The target is a four-helix bundle copper-binding protein from Erwinia.

Target sequence: MSEMNQLCINACLSCLAACERCATACLQEPNLEHLRDCIRLDRQCAVLCGMTAQLLAMDSDYAPQICKLCADACEKCGKTCSQHDHDHCQICATACFDCAESCRGIAMRLP

Starting binder sequence: GELTPEERAFAASQRIGRINPRLKVAIRRRAVDGDDNTDEIAALIEEAGLTPEDVELLRILFAYIAEQYEAFTADEMSEILAEALRVAEERKAA

In silico complex, binder last:
């Protein structure tokens, strides 16, 4: 169980970094208007991933609830970013999908 | 300790995403969204320049997806991978 927590922590931290890099890179693209949703979802996903990693590291009783929310946010962010043919968007999408899948494993503990 | 099956699958997914993130996304579109994108996956495999070890990671990833999403049986996902690898090999010969 603690190894599953560590796997999810690593996925969340990777996703946090990828989302922040992607949001920053999107601001430099000439088609910025088409990237507004990607930027917004990246920033929201990064916040949730950071909080999720912290709560998992604490073995918090709230971790399954936060993981459910984080998984949903990462799924939406990953789908949105995957629609854009920029390397930073595609890298972010893969990190988001990995994080969402790992978080769902933790969220399965919810009643 | 030794990696659990879930840990091995996650590591394979991360490795494939680092080699070619578009390949990872395309595989997911096949398995989750049902896109008929074998030619796209084959092109992305060829582009990635996978080693034999990386091809084994692809097999692990496909098996994990079959288990995780239940849209395809393990045999069906194996056939999808085999077809994509065959098409990628044909692209090299061209």
């Amino acid at each position: 169980m603690s190894e599953m927590n560590q796997l999810c922590i690593n996925a969340c931290l990777s996703c946090l970094a990828a989302c922040e890099r992607c949001a920053t890179a999107c601001l430099q693209e000439p088609n910025l208007e088409h990237l507004r949703d990607c930027i917004r979802l990246d920033r929201q996903c990064a916040v949730l991933c950071g909080m999720t990693a912290q709560l998992l590291a604490m073995d918090s009783d709230y971790a399954p609830q936060i993981c459910k929310l984080c998984a949903d946010a990462c799924e939406k962010c990953g789908k949105t970013c995957s629609q854009h043919d920029h390397d930073h968007c595609q890298i972010c999408a893969t990190a988001c999908f990995d994080c969402a899948e790992s978080c769902r494993g933790i969220a399965m503990r919810l009643p | 300790g030794e990696l659990t099956p879930e840990e091995r699958a996650f590591a394979a997914s991360q490795r494939i995403g680092r080699i070619n993130p578009r390949l990872k996304v395309a595989i997911r579109r096949r398995a989750v969204d049902g896109d008929d994108n074998t030619d796209e996956i084959a092109a992305l495999i060829e582009e990635a320049g996978l080693t034999p070890e990386d091809v084994e990671l692809l097999r692990i990833l496909f098996a994990y997806i079959a288990e995780q999403y239940e849209a395809f049986t393990a045999d069906e996902m194996s056939e999808i991978l085999a077809e994509a690898l065959r098409v990628a090999e044909e692209r090299k010969a061209a």

Every structure and binding effect described here is computed, and none is measured.

## Mutant 1: Tyr64 to Thr

Q: After replacing the binder's Tyr64 with Thr, is it predicted to attach better?

A: No, about as before. In helix 4, Tyr64 only grazes target Glu101, and the smaller Thr makes no lasting contact, so the ring seems to contribute little here. The starting sequence remains the working design.

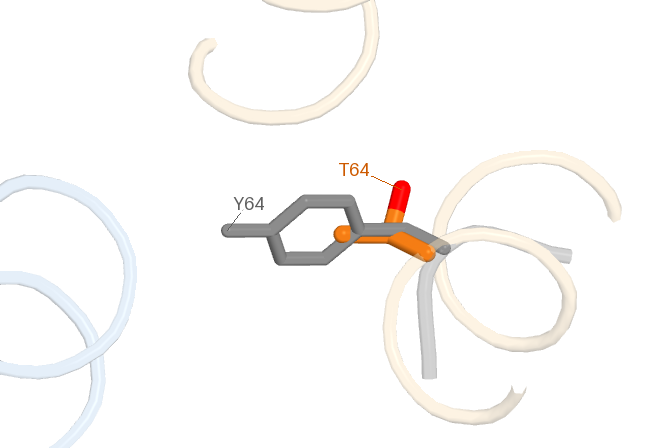
Tyr64 to Thr, with the old binder overlaid on the new pose, shows the old side chain in gray and the new in orange, with no target residue (otherwise blue) near enough to draw. Only one of the repeated predictions is pictured each time, with dashes for its possible hydrogen bonds; the text counts only contacts that most of the models share.

## Mutant 2: Phe10 to Leu, Ala11 to Leu

Q: What affinity change is expected from Phe10 to Leu together with Ala11 to Leu?

A: An increase. In helix 1, Phe10 lies against target Leu7, Ala11 and Asp98, whereas Leu10 meets target Met4, Glu101 and Ser102. The binder's Ala11 has no stable partner, but Leu11 reaches target Leu7.

Nearby, binder Gln14 settles against target Asp98. Binder Glu7 trades a like-charge encounter with target Glu3 for packing, and hydrogen-bonds to the target's Met4 backbone. Better coverage of the nonpolar Met4 and Leu7 may explain the gain, though neither replacement can be credited alone. Both enter the working design.

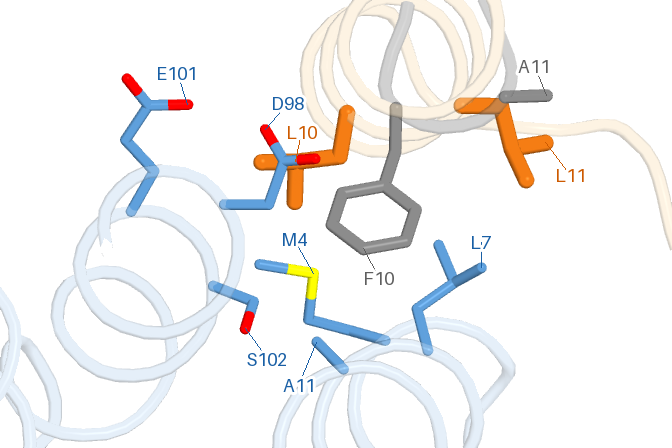
Phe10 to Leu and Ala11 to Leu appear with target Met4, Leu7, Ala11, Asp98, Glu101 and Ser102.

## Mutant 3: Leu3 to Phe, Ser13 to Phe

Q: With Leu3 to Phe and Ser13 to Phe, would you expect a stronger or weaker binder?

A: Much weaker, with no reliable binding arrangement predicted. Leu3, in a loop, only brushes target Glu3, while Ser13 in helix 1 hydrogen-bonds to target Asp98. Phe cannot make that bond and may crowd the interface, although the two replacements are not tested separately. Neither is kept.

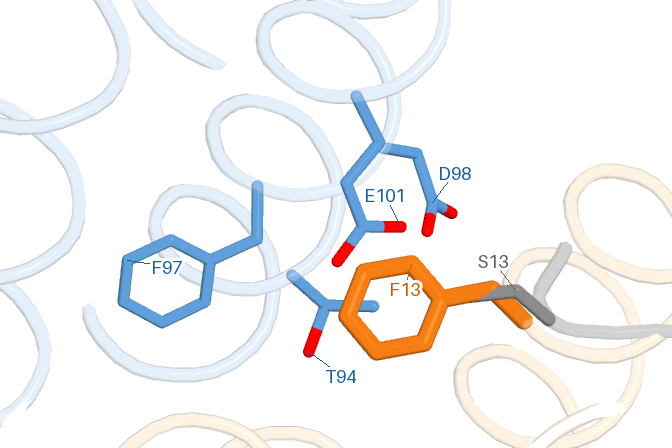
Ser13 to Phe is overlaid on the earlier pose, beside target Thr94, Phe97, Asp98 and Glu101.

## Mutant 4: Gln14 to Arg, Lys24 to Thr

Q: Is Gln14 to Arg with Lys24 to Thr expected to enhance or reduce affinity?

A: To reduce it sharply, leaving the binder's placement uncertain. Gln14 in helix 1 rests on target Asp98. Lys24 in helix 2 forms a salt bridge with that same aspartate and lies along target Thr94. Short, neutral Thr cannot supply the bridge, and Arg14 may fit poorly despite its suitable charge. Either could be responsible, and both are dropped.

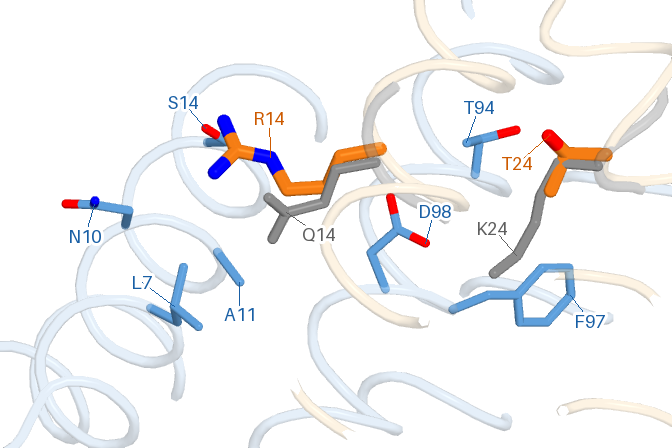
Gln14 to Arg and Lys24 to Thr appear with target residues including Leu7, Ala11, Thr94 and Asp98.

## Mutant 5: Pro21 to Arg

Q: Can Pro21 to Arg be regarded as beneficial for predicted binding?

A: No, it is highly detrimental. Pro21 in helix 2 nestles against target Gln90 and Ile91, while the Arg mutant yields no trustworthy complex. A long, charged side chain probably cannot reproduce the fit of the compact ring. Pro21 stays.

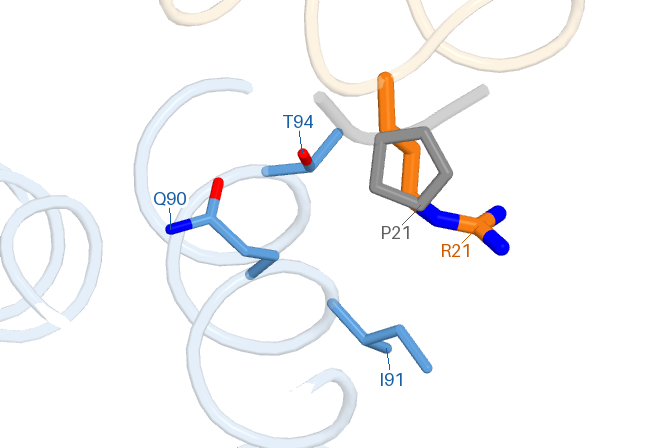
Pro21 to Arg is shown beside target Gln90, Ile91 and Thr94.

## Mutant 6: Arg22 to Asn

Q: True or false: compared with the working design, Arg22 to Asn is predicted to favor binding.

A: False; it strongly disfavors it in the model. Arg22 in helix 2 forms salt bridges with target Asp85 and Asp87 and leans on target Gln90. Asn lacks both the charge and the reach, which may be why no dependable complex emerges. Arg22 is retained.

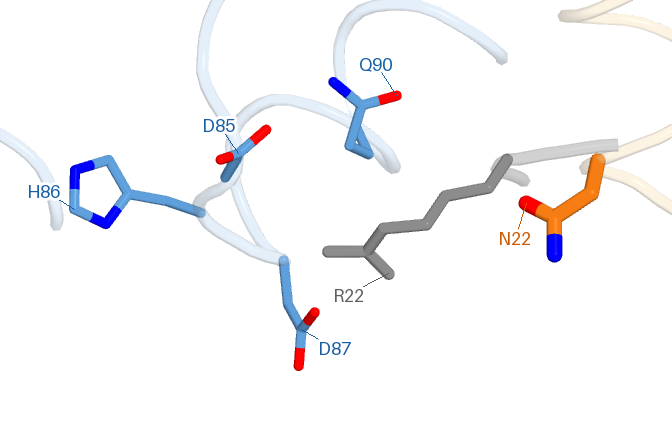
Arg22 to Asn is shown with target Asp85, His86, Asp87 and Gln90.

## Mutant 7: Glu6 to His

Q: After Glu6 to His, is the binder predicted to attach better?

A: No, about as well as before. Glu6 in helix 1 touches target Met4, whereas His hydrogen-bonds to the backbone of target Glu101. Binder Glu7 also loses its packing with target Glu3. The gains and losses appear to cancel, and the working design keeps Glu6.

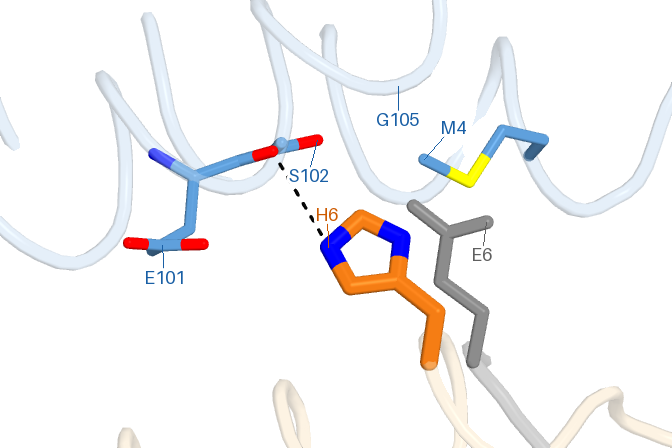
Glu6 to His appears with target Met4, Glu101, Ser102 and Gly105.

## Mutant 8: Pro21 to Ala

Q: What is the expected affinity change for Pro21 to Ala?

A: A large decrease, and the binder cannot be placed reliably. Ala is small and uncharged, so bulk or charge cannot explain both results at this position. More likely, the proline ring itself matters, through its fit against target Gln90 and Ile91 or its restraint of the binder's backbone. Ala is not adopted.

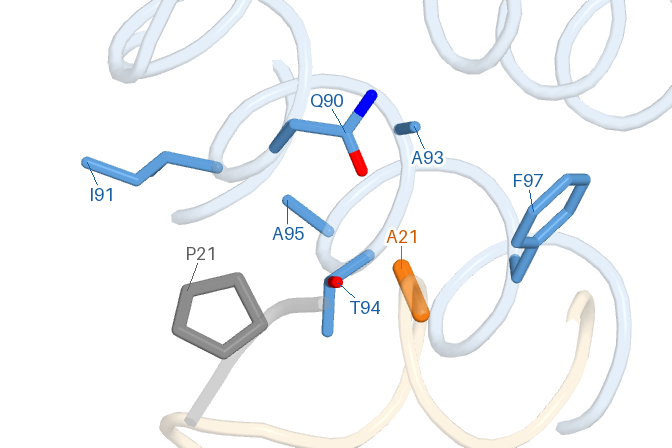
Pro21 to Ala is overlaid on the earlier pose, near target residues including Gln90, Ile91 and Thr94.

## Mutant 9: Asp33 to Gln

Q: Would Asp33 to Gln give a stronger or weaker binder in the prediction?

A: Weaker. Neither side chain holds a consistent target contact from this helix 2 position, so the contacts do not explain the result. Losing a negative charge near target Lys79 is one possibility. Asp33 stays.

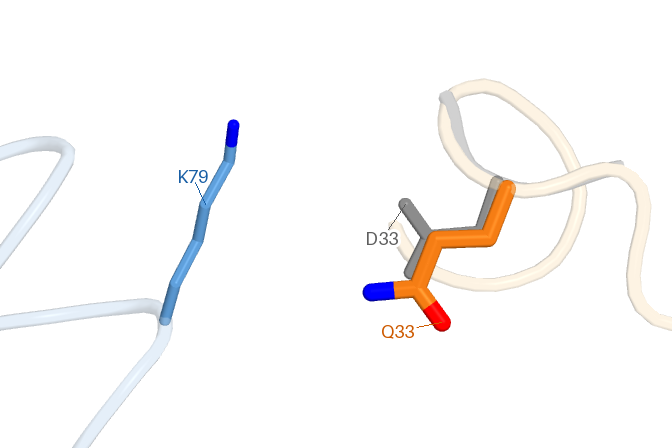
Asp33 to Gln is shown near target Lys79.

## Mutant 10: Arg22 to Lys

Q: Is Arg22 to Lys expected to be affinity-enhancing or affinity-reducing?

A: Strongly reducing, with no convincing complex predicted. Lys keeps the positive charge, so charge alone seems insufficient. Arginine's longer reach and broad guanidinium group may be needed to engage target Asp85 and Asp87 together. The working design is unchanged.

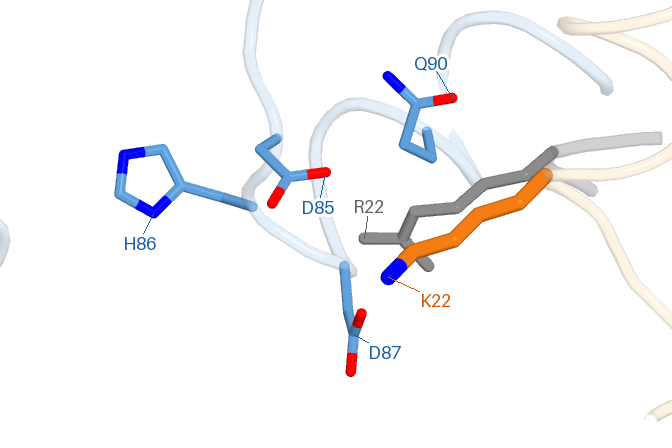
Arg22 to Lys appears beside target Asp85, His86, Asp87 and Gln90.

## Mutant 11: Arg22 to Thr

Q: Is Arg22 to Thr beneficial for modelled engagement of the target?

A: No, it is very detrimental, and the bound arrangement is uncertain. Thr is short and neutral, unable to form salt bridges with the target's two aspartates. Together with Asn and Lys, it suggests that this site needs arginine's shape as well as its charge. Arg22 remains.

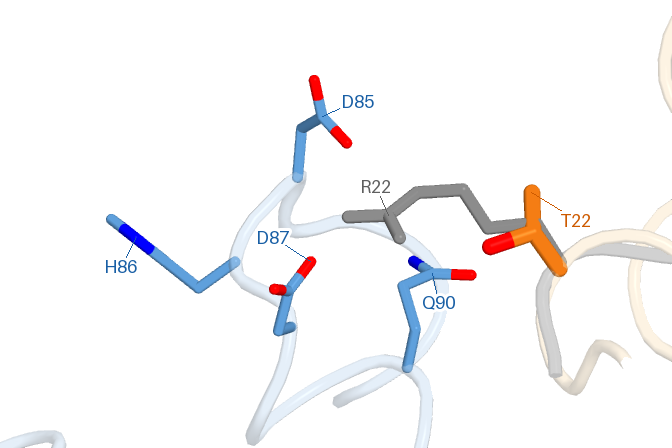
Arg22 to Thr is overlaid on the earlier pose, with target Asp85, His86, Asp87 and Gln90.

## Mutant 12: Leu11 to Ile

Q: True or false: Leu11 to Ile is predicted to favor binding.

A: False; predicted binding is essentially unaffected. Both side chains reach from helix 1 to target Leu7, suggesting that this hydrophobic contact tolerates either branching pattern. The working design keeps Leu11.

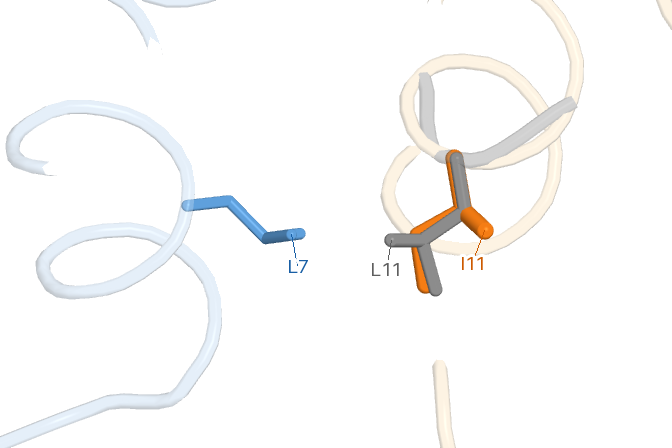
Leu11 to Ile is shown with target Leu7.

## Mutant 13: Ser13 to Tyr

Q: After Ser13 to Tyr, is the binder expected to attach better?

A: No, far less well, and it finds no credible placement. Tyr has a hydroxyl, but probably holds it too far out to replace serine's hydrogen bond to target Asp98. This result and the earlier mutant containing Phe13 both fit a site with little room for a ring. Ser13 stays.

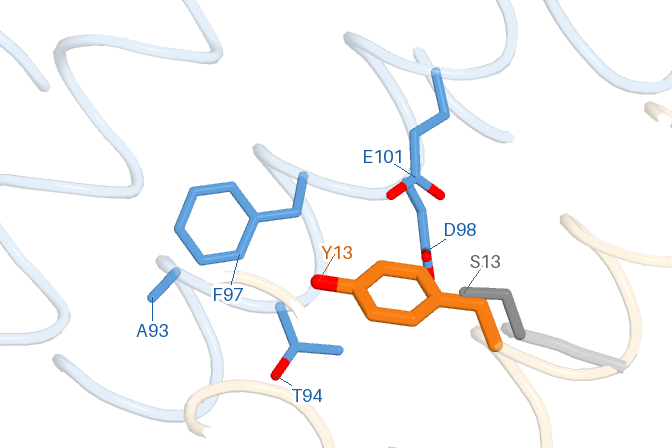
Ser13 to Tyr is overlaid on the earlier pose, among target Ala93, Thr94, Phe97, Asp98 and Glu101.

## Mutant 14: Leu11 to Ala, Val25 to Thr

Q: What affinity change is expected from Leu11 to Ala with Val25 to Thr?

A: A large decrease, without a well-defined complex. Ala shortens the side chain that covers target Leu7. In helix 2, Val25 sits against target Ser82, and Thr swaps one of its methyl groups for a hydroxyl that may be costly to bury. Their separate effects are unknown, and neither is carried forward.

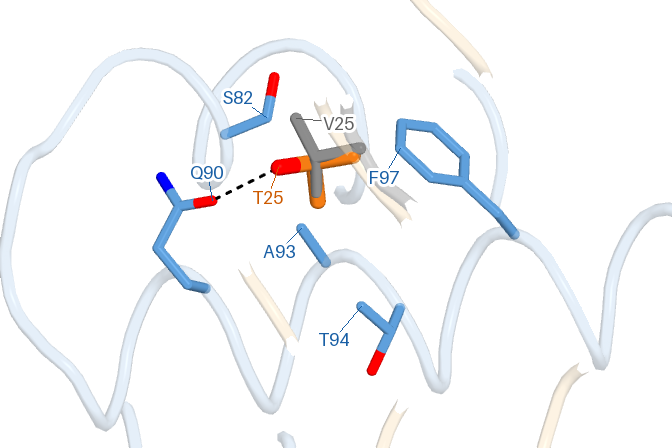
Val25 to Thr appears with target Ser82, Gln90, Ala93, Thr94 and Phe97.

## Mutant 15: Gln68 to Arg

Q: With Gln68 to Arg, would you predict a stronger or weaker binder?

A: Stronger, in the computation. Gln68 in helix 4 scarcely reaches target Glu101, while Arg lies against it and forms a salt bridge. A longer, positive side chain plausibly suits this acidic spot. Arg68 joins the working design.

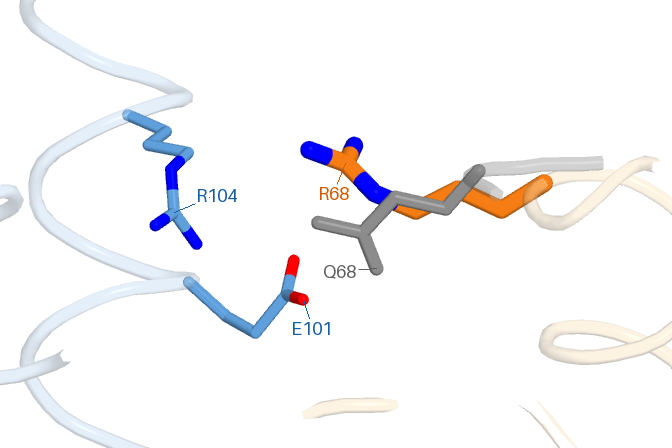
Gln68 to Arg is shown with target Glu101 and Arg104.

## Mutant 16: Leu61 to Tyr

Q: Is Leu61 to Tyr expected to enhance or reduce affinity?

A: To enhance it greatly. Leu61 in helix 4 has no regular target partner, whereas Tyr both rests against target Glu101 and hydrogen-bonds to it. Its added reach and hydroxyl probably help.

Other contacts shift too. Binder Glu6 meets target Met4, and binder Leu10 leaves target Asp98 for Met4 and Glu101, recovering contacts seen in earlier models. Binder Arg28 is no longer close to the like charge of target Arg104. Binder Arg68 loses its bridge to Glu101, so that bridge appears dispensable here. Tyr61 is kept.

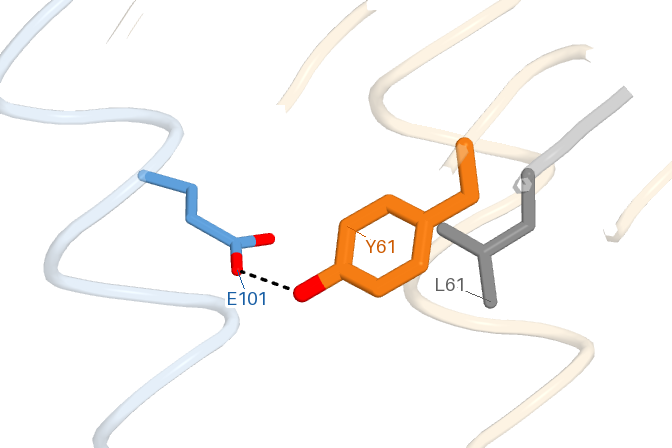
Leu61 to Tyr is shown beside target Glu101.

## What the predictions favor

The best design of the series combines Phe10 to Leu, Ala11 to Leu, Leu61 to Tyr and Gln68 to Arg. It is predicted to bind far better than the start, and its interface is modelled with confidence.

Final binder sequence: GELTPEERALLASQRIGRINPRLKVAIRRRAVDGDDNTDEIAALIEEAGLTPEDVELLRIYFAYIAERYEAFTADEMSEILAEALRVAEERKAA

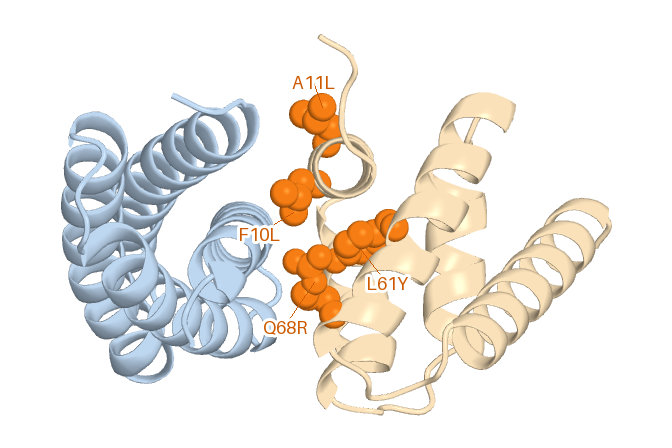
The whole final complex shows the target in pale blue and the binder in pale orange, with side chains that differ from the start as orange spheres.

In binder helix 1, the predictions favor aliphatic side chains over target Met4 and Leu7: Leu at position 10, and Leu or Ile at 11. Position 13 suits a small hydrogen-bonding residue, Ser, whose partner in the final model is target Glu101.

In helix 2, they favor Pro21 against target Gln90 and Ile91, and Arg22 bridging target Asp85 and Asp87. Binder Lys24 and Val25 also look worth preserving, though each is changed only in a pair. The final model matches further charges, pairing binder Arg28 with target Glu75 and Glu101, and binder Asp33 with target Lys79.

In helix 4, they favor long side chains able to donate hydrogen bonds near target Glu101: Tyr61, which bonds to it, and Arg68, which ends up against target Met108. Binder positions 6 and 64 each tolerate the one replacement tried.

The predictions argue against putting an aromatic ring at binder position 13, replacing Pro21, removing the charge at 33, or exchanging Arg22, even for Lys.